# Substitutions in a nanobody designed against PTS sugar transporter subunit IIA

The target is PTS sugar transporter subunit IIA from Sneathia, or possibly one domain of it.

Target sequence: MYGVIVTAHGSLATGLESALKLVNGEMKNVKYCNFLETYTSEDIKEKIKKAIQELEDYEGIFILTDIMGGTPSNQAVLLSQNEKNIKVLGGVNFSMLYAAANAEGNMEVALKDILEEFKEVIGYFGQEEKSSEQALFSDGI

Starting nanobody, numbered sequentially along the chain: QVQLQESGGGLVQPGGSLRLSCAASGSLSDLYFVGWYRQPPGKQREWVATILSSGLTDYADSVKGRFAISRDNAKNTVYLQMNDLKPEDTAVYYCNAGSRVGFSWGQGTQVTVSS

Modelled complex:
Amino acid sequence: MYGVIVTAHGSLATGLESALKLVNGEMKNVKYCNFLETYTSEDIKEKIKKAIQELEDYEGIFILTDIMGGTPSNQAVLLSQNEKNIKVLGGVNFSMLYAAANAEGNMEVALKDILEEFKEVIGYFGQEEKSSEQALFSDGI
Amino acid sequence: QVQLQESGGGLVQPGGSLRLSCAASGSLSDLYFVGWYRQPPGKQREWVATILSSGLTDYADSVKGRFAISRDNAKNTVYLQMNDLKPEDTAVYYCNAGSRVGFSWGQGTQVTVSS
């Protein structure tokens, strides 16, 4: 069982919390850090740092961020430098959170599985060819 | 993996300016972001500035108004213009970049601000 931290702009992190509680109930291994309009980069860093400390008894921590290169992501990357078992992911959605919160086994394998599941949940109804999903991501951000 | 190479560091007096360059081995259009970090002597690495693929920029409070990040897609290079430099800006400066396949770090370039 891994610790999970969701950190994102605005109230996205607690928005994902509300969805996860509805589907999966309360999960003790997940912490949520909103990057609110009034926060500085140091404010969000301290919130993430506290969440890491609260999850120190887990085998490792997945930090899920909304925008790669955004402030929550940058602070998470800095905090992960001194920790062997912290993995930082960008582009969080509900499926990524659900997969990370329920992850088991070897951390590198779990990371790979989370990233593969992320790719599989993007599509549209009426799809007759599997290439449509890739086009939504292949042009970058 | 994209490879990153910083340049433009050096010795400068307080109040002076430097422009750092971060050259990428591939197209900047394949990157979600490019960021600058610094590691002051005896301290942990800290974030300085980021430019997203959209062109949006953000800065650490300690450098706002003095530093400007920009990019030149034709040269596959991101710049950090550092003005009104102070002794506390002394550090090894690193660029990093993120893509669909992960993060890359450069080797670093030394900036020393000393009278």
């Amino acid at each position: 069982m891994y610790g999970v931290i969701v950190t994102a702009h605005g109230s996205l992190a607690t928005g994902l919390e509300s969805a996860l509680k509805l589907v999966n109930g309360e999960m003790k291994n997940v912490k949520y850090c909103n990057f609110l309009e009034t926060y500085t980069s140091e404010d969000i860093k301290e919130k993430i740092k506290k969440a890491i400390q609260e999850l120190e008894d887990y085998e490792g921590i997945f930090i899920l961020t909304d925008i790669m290169g955004g402030t929550p992501s940058n602070q998470a990357v800095l905090l992960s430098q001194n920790e062997k078992n912290i993995k930082v992911l960008g582009g969080v959605n509900f499926s990524m959170l659900y997969a990370a919160a329920n992850a088991e086994g070897n951390m590198e394998v779990a990371l790979k599985d989370i990233l593969e599941e992320f790719k599989e949940v993007i599509g549209y109804f009426g799809q007759e060819e599997k290439s449509s999903e890739q086009a939504l991501f292949s042009d970058g951000i | 993996q994209v490879q990153l190479q910083e340049s433009g560091g050096g010795l400068v007096q307080p109040g002076g300016s430097l422009r750092l360059s971060c050259a990428a081995s591939g197209s900047l259009s394949d990157l979600y972001f490019v960021g600058w970090y610094r590691q002051p002597p005896g301290k942990q690495r800290e974030w300085v500035a980021t430019i997203l693929s959209s062109g949006l920029t953000d800065y650490a409070d300690s450098v706002k108004g003095r530093f400007a990040i920009s990019r030149d897609n034709a040269k596959n290079t991101v710049y950090l213009q550092m003005n009104d430099l102070k002794p506390e800006d002394t550090a090894v400066y690193y660029c990093n970049a993120g893509s669909r396949v992960g993060f890359s770090w450069g080797q670093g370039t030394q900036v020393t601000v000393s009278s």

All structures and binding effects here are computed rather than measured, and may be mistaken.

## CDR2 and its neighbouring loops

The first step is D58N in the binder's CDR2, where Asp58 hydrogen-bonds to the target's Thr71. Predicted binding is reduced. The variant has no reliable pose, so its contacts are unknown, but the neutral amide may accept this bond less well than the carboxylate does.

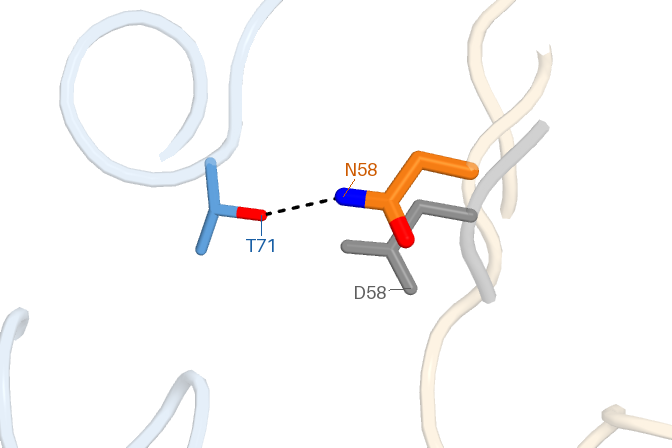
D58N beside Thr71, with the old side chain gray, the new one orange and target residues blue. These views use one predicted model apiece and draw its polar contacts as dashes; the text counts only contacts that most of the models share.

The second step combines Y32W, T50H, S53L and D58Q. In the starting binder, Tyr32 lies against the target's Met68, Thr50 touches Gly69 and bonds to Asn74, Ser53 has no stable partner, and Asp58 bonds to Thr71. Computed binding goes down, and no dependable pose emerges. All four side chains grow, so crowding is plausible, though none can be singled out.

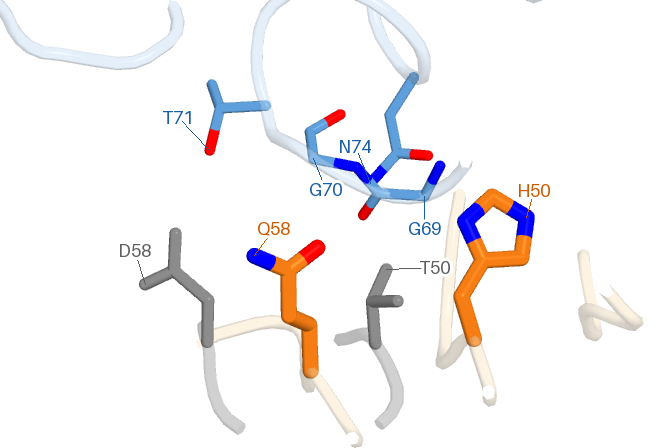
T50H and D58Q with target residues Gly69, Gly70, Thr71 and Asn74.

Next, R100P replaces a CDR3 arginine that makes no lasting target contact. The variant comes out behind in the prediction, with its placement uncertain. Proline restricts the backbone, but the contacts offer no explanation.

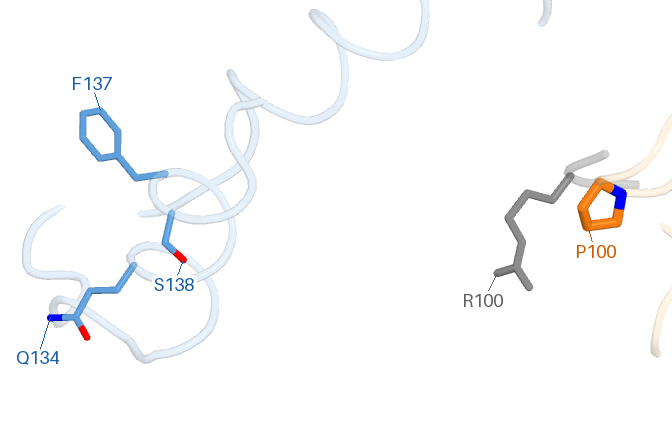
R100P with target residues Gln134, Phe137 and Ser138.

L31M, Y32R, L52A and R100S follow together. The binder's Tyr32 and Leu52 rest on the target's Met68 and Gly69 respectively, while Leu31 and Arg100 lack steady partners. Predicted affinity decreases and the pose is unresolved. Lost hydrophobic packing is one possible cause.

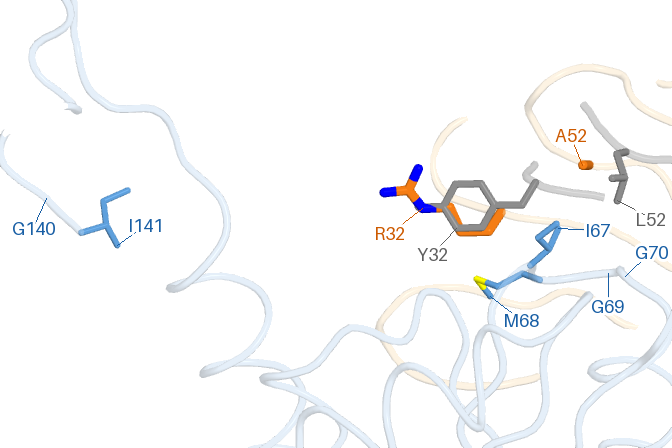
Y32R and L52A with target residues Ile67 to Gly70, Gly140 and Ile141.

## Around the target's Met68–Thr71 segment

F33I alters a CDR1 phenylalanine that covers the target's Met68 and Gly69. This substitution is expected to hurt, and it yields no trustworthy pose. A flat ring may cover the exposed glycine backbone better than a branched chain does.

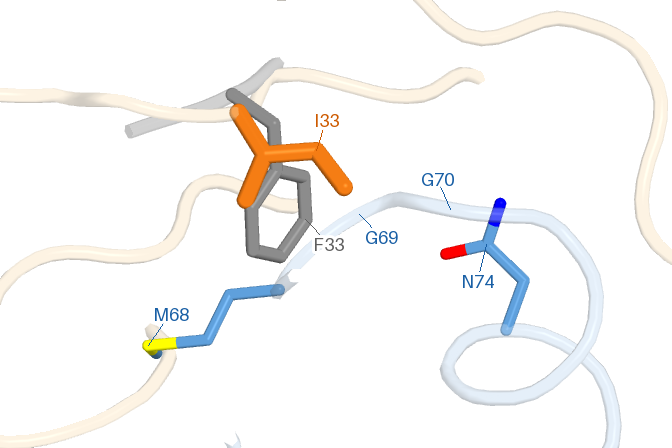
F33I, overlaid on the earlier pose, with target residues Met68, Gly69, Gly70 and Asn74.

D58Q is now made alone, replacing the aspartate bonded to the target's Thr71. Computed binding goes down, with no settled arrangement to inspect. Like asparagine, glutamine removes a charge that may be useful in the starting pose.

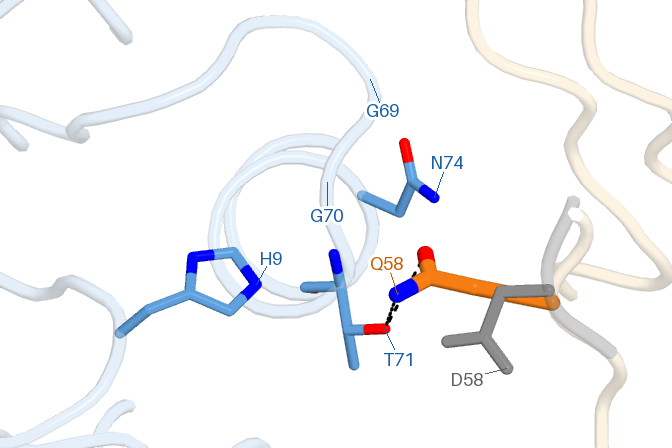
D58Q with target residues His9, Gly69, Gly70, Thr71 and Asn74.

F33L returns to the ring that lies on the target's Met68 and Gly69. Predicted binding is reduced, again without a clear pose. Taken with isoleucine, this suggests that hydrophobicity alone cannot replace the ring in the starting design.

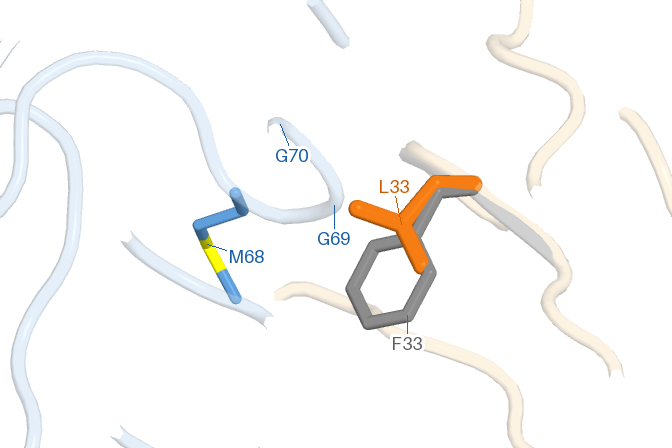
F33L, overlaid on the earlier pose, with target residues Met68, Gly69 and Gly70.

## CDR3 and the adjoining surface

The eighth step brings together S54R, D58N, R100P and F103I. The binder's Ser54 and Arg100 have no steady contacts, Asp58 bonds to the target's Thr71, and Phe103 touches Met68 and Val77. Predicted affinity increases, and this variant replaces the start as the best design so far.

The pose shifts. The binder's Asn58 bonds to the target's Gly69 backbone, Ile103 keeps only Val77, and Arg54 and Pro100 remain unpartnered. The binder also gains hydrogen bonds from Tyr37 to the Asn74 backbone and from Arg45 to Gln81. Its Leu52 reaches Met68, while Phe33 leaves Met68 and Gly69. D58N and R100P each lowered predicted binding alone, so their effects may depend on context, and no single substitution can take the credit.

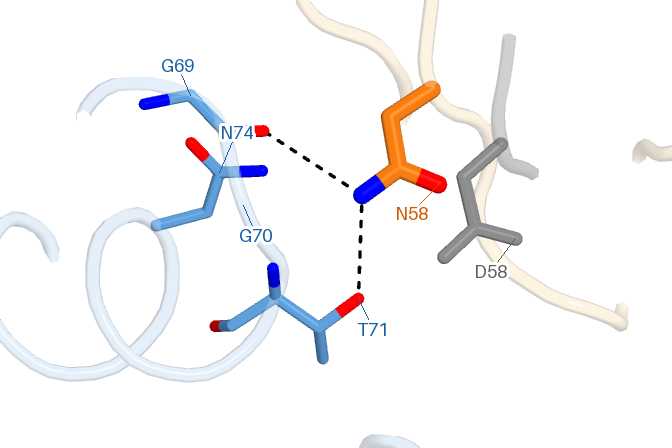
D58N with target residues Gly69, Gly70, Thr71 and Asn74.

On this new background, Y32F removes the hydroxyl from the CDR1 ring lying against the target's Met68. Computed binding goes down sharply, and no reliable pose remains. The hydroxyl appears to matter, although the tyrosine's contacts do not show why.

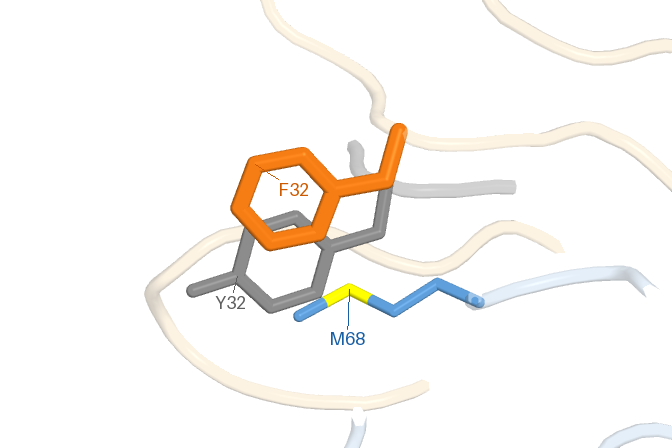
Y32F beside the target's Met68.

N96H enlarges a CDR3 asparagine that only grazes the target's Val77. The variant comes out far behind in the prediction and cannot be placed with confidence. There may be too little room for an imidazole ring.

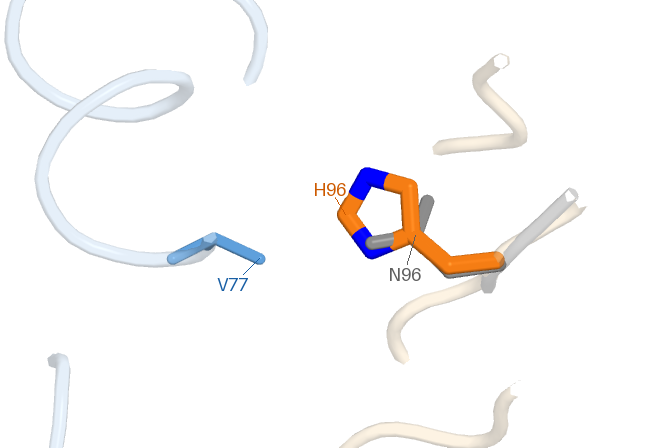
N96H, overlaid on the earlier pose, beside the target's Val77.

V101D puts a charge in place of a CDR3 valine with no persistent target contact. Predicted binding is improved, and the substitution is carried forward. Asp101 has no steady partner either, so contacts do not explain the gain. An exposed position may simply suit a polar residue.

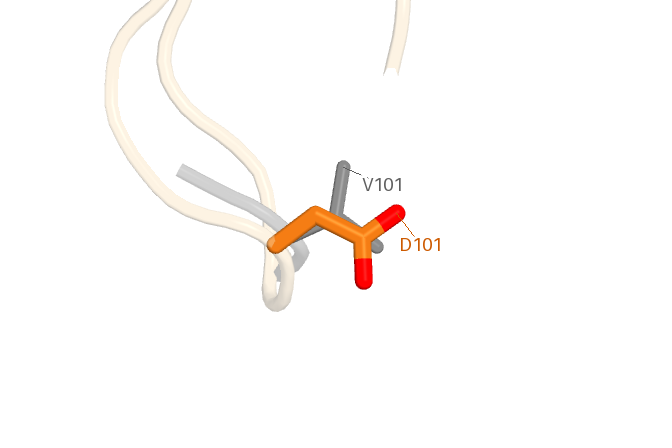
V101D, with no target residue near enough to be drawn.

## CDR2 and the target's loop backbone

L52N changes a CDR2 leucine that by now only brushes the target's Met68 and Gly69. Predicted affinity increases greatly, making this the best design so far. The binder's Asn52 hydrogen-bonds to the Met68 backbone, and its Thr50 gains packing against Asn74. The amide probably satisfies an exposed backbone group, which leucine cannot do.

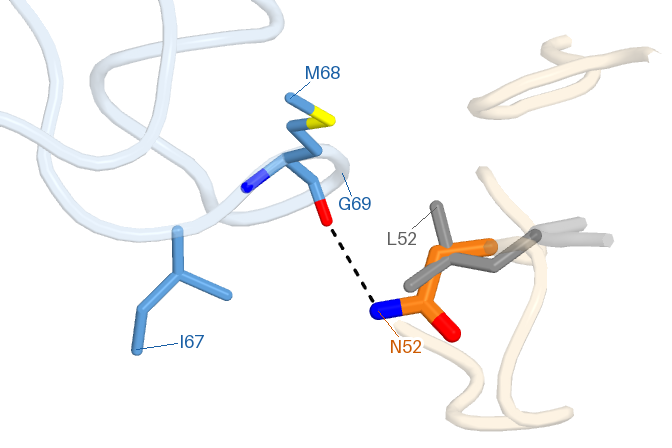
L52N with target residues Ile67, Met68 and Gly69.

T50H then replaces the threonine that fits against the target's Gly69 and Asn74 and bonds to the latter. It is expected to hurt badly, and the pose becomes indeterminate. Histidine is likely too bulky for this spot between loop and helix.

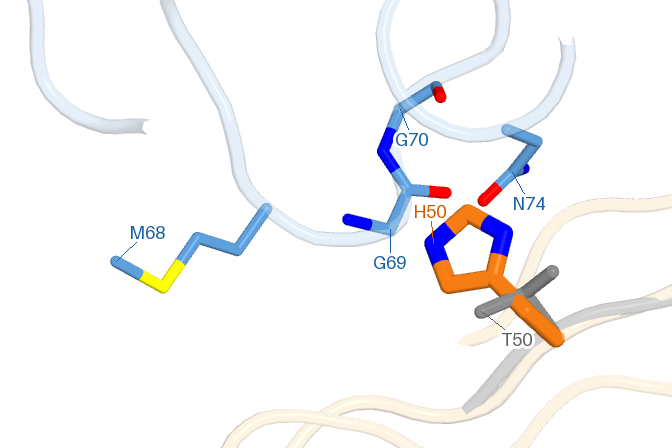
T50H, overlaid on the earlier pose, with target residues Met68, Gly69, Gly70 and Asn74.

Y32K, T50S, R54K and N58D form the next step. Beforehand, the binder's Tyr32 touches the target's Met68, Thr50 engages Gly69 and Asn74, Arg54 is free, and Asn58 bonds to both the Gly69 backbone and Thr71. Computed binding goes down steeply.

Yet many contacts survive. Lys32 still meets Met68, and Lys54 stays free. Ser50 keeps the Gly69 contact and the Asn74 bond and adds a bond to the Gly69 backbone, but no longer packs against Asn74. Asp58 bonds to Thr71 and its backbone, giving up Gly69. Losing the tyrosine ring, the threonine methyl or the amide donor could each contribute.

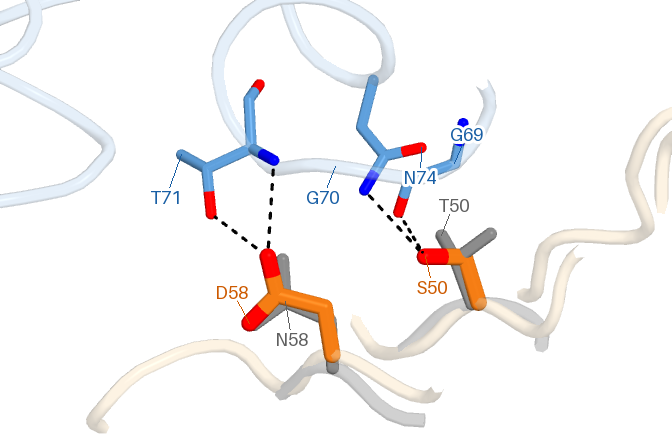
N58D and T50S with target residues Gly69, Gly70, Thr71 and Asn74.

Another step joins Y32L, N52S, R54Y and I103T. The binder's Tyr32 and Asn52 hold the target's Met68 by packing and a backbone bond respectively, Arg54 has no partner, and Ile103 rests on Val77. Predicted binding is greatly reduced, with no credible pose. Three contacts change at once, so the cause cannot be isolated.

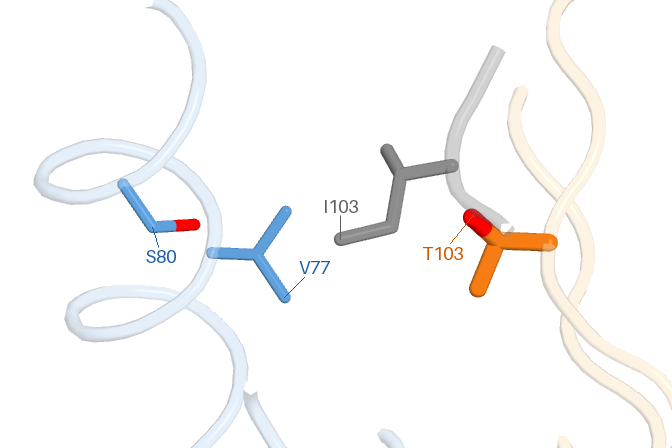
I103T with target residues Val77 and Ser80.

## The interface as a whole

The best design overall carries L52N, S54R, D58N, R100P, V101D and F103I. It comes out far ahead of the start in the prediction, with a confidently modelled interface.

Final sequence: QVQLQESGGGLVQPGGSLRLSCAASGSLSDLYFVGWYRQPPGKQREWVATINSRGLTNYADSVKGRFAISRDNAKNTVYLQMNDLKPEDTAVYYCNAGSPDGISWGQGTQVTVSS

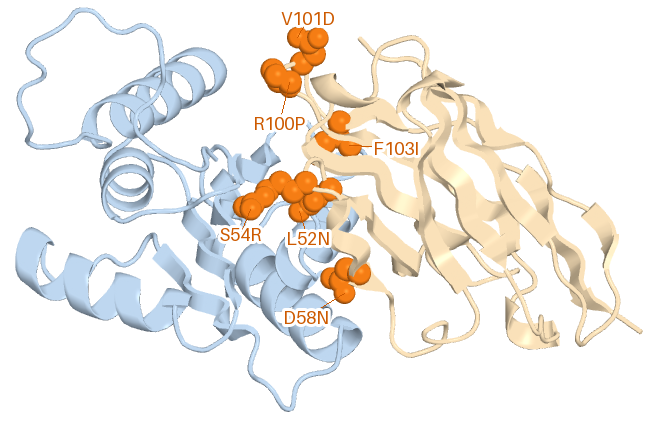
The final complex, with the target pale blue, the binder pale orange and side chains that differ from the start as orange spheres.

Against the target's Met68–Gly69 loop and the start of the following helix, the predictions favor compact polar side chains. The binder's Asn52 bonds to the Met68 backbone, Thr50 fits against Gly69 and bonds to Asn74, and Asn58, in this pose, bridges Gly69 and Thr71. The target's Met68 side chain is best met by tyrosine at binder position 32.

Along the helix, the predictions favor hydrophobic cover, with the binder's Phe33 and Ile103 on the target's Val77. The unchanged framework supplies the rest: Tyr37 and Arg45 lie on Leu78, Tyr37 also bonds to the Asn74 backbone, Trp47 covers Ser41 and Asn74, and Trp105 meets Gln81. Away from these contacts, aspartate is preferred to valine at binder position 101.

The predictions argue against histidine at binder positions 50 and 96, against removing the Tyr32 hydroxyl and, at least in the starting design, against an aliphatic residue at 33 or glutamine at 58.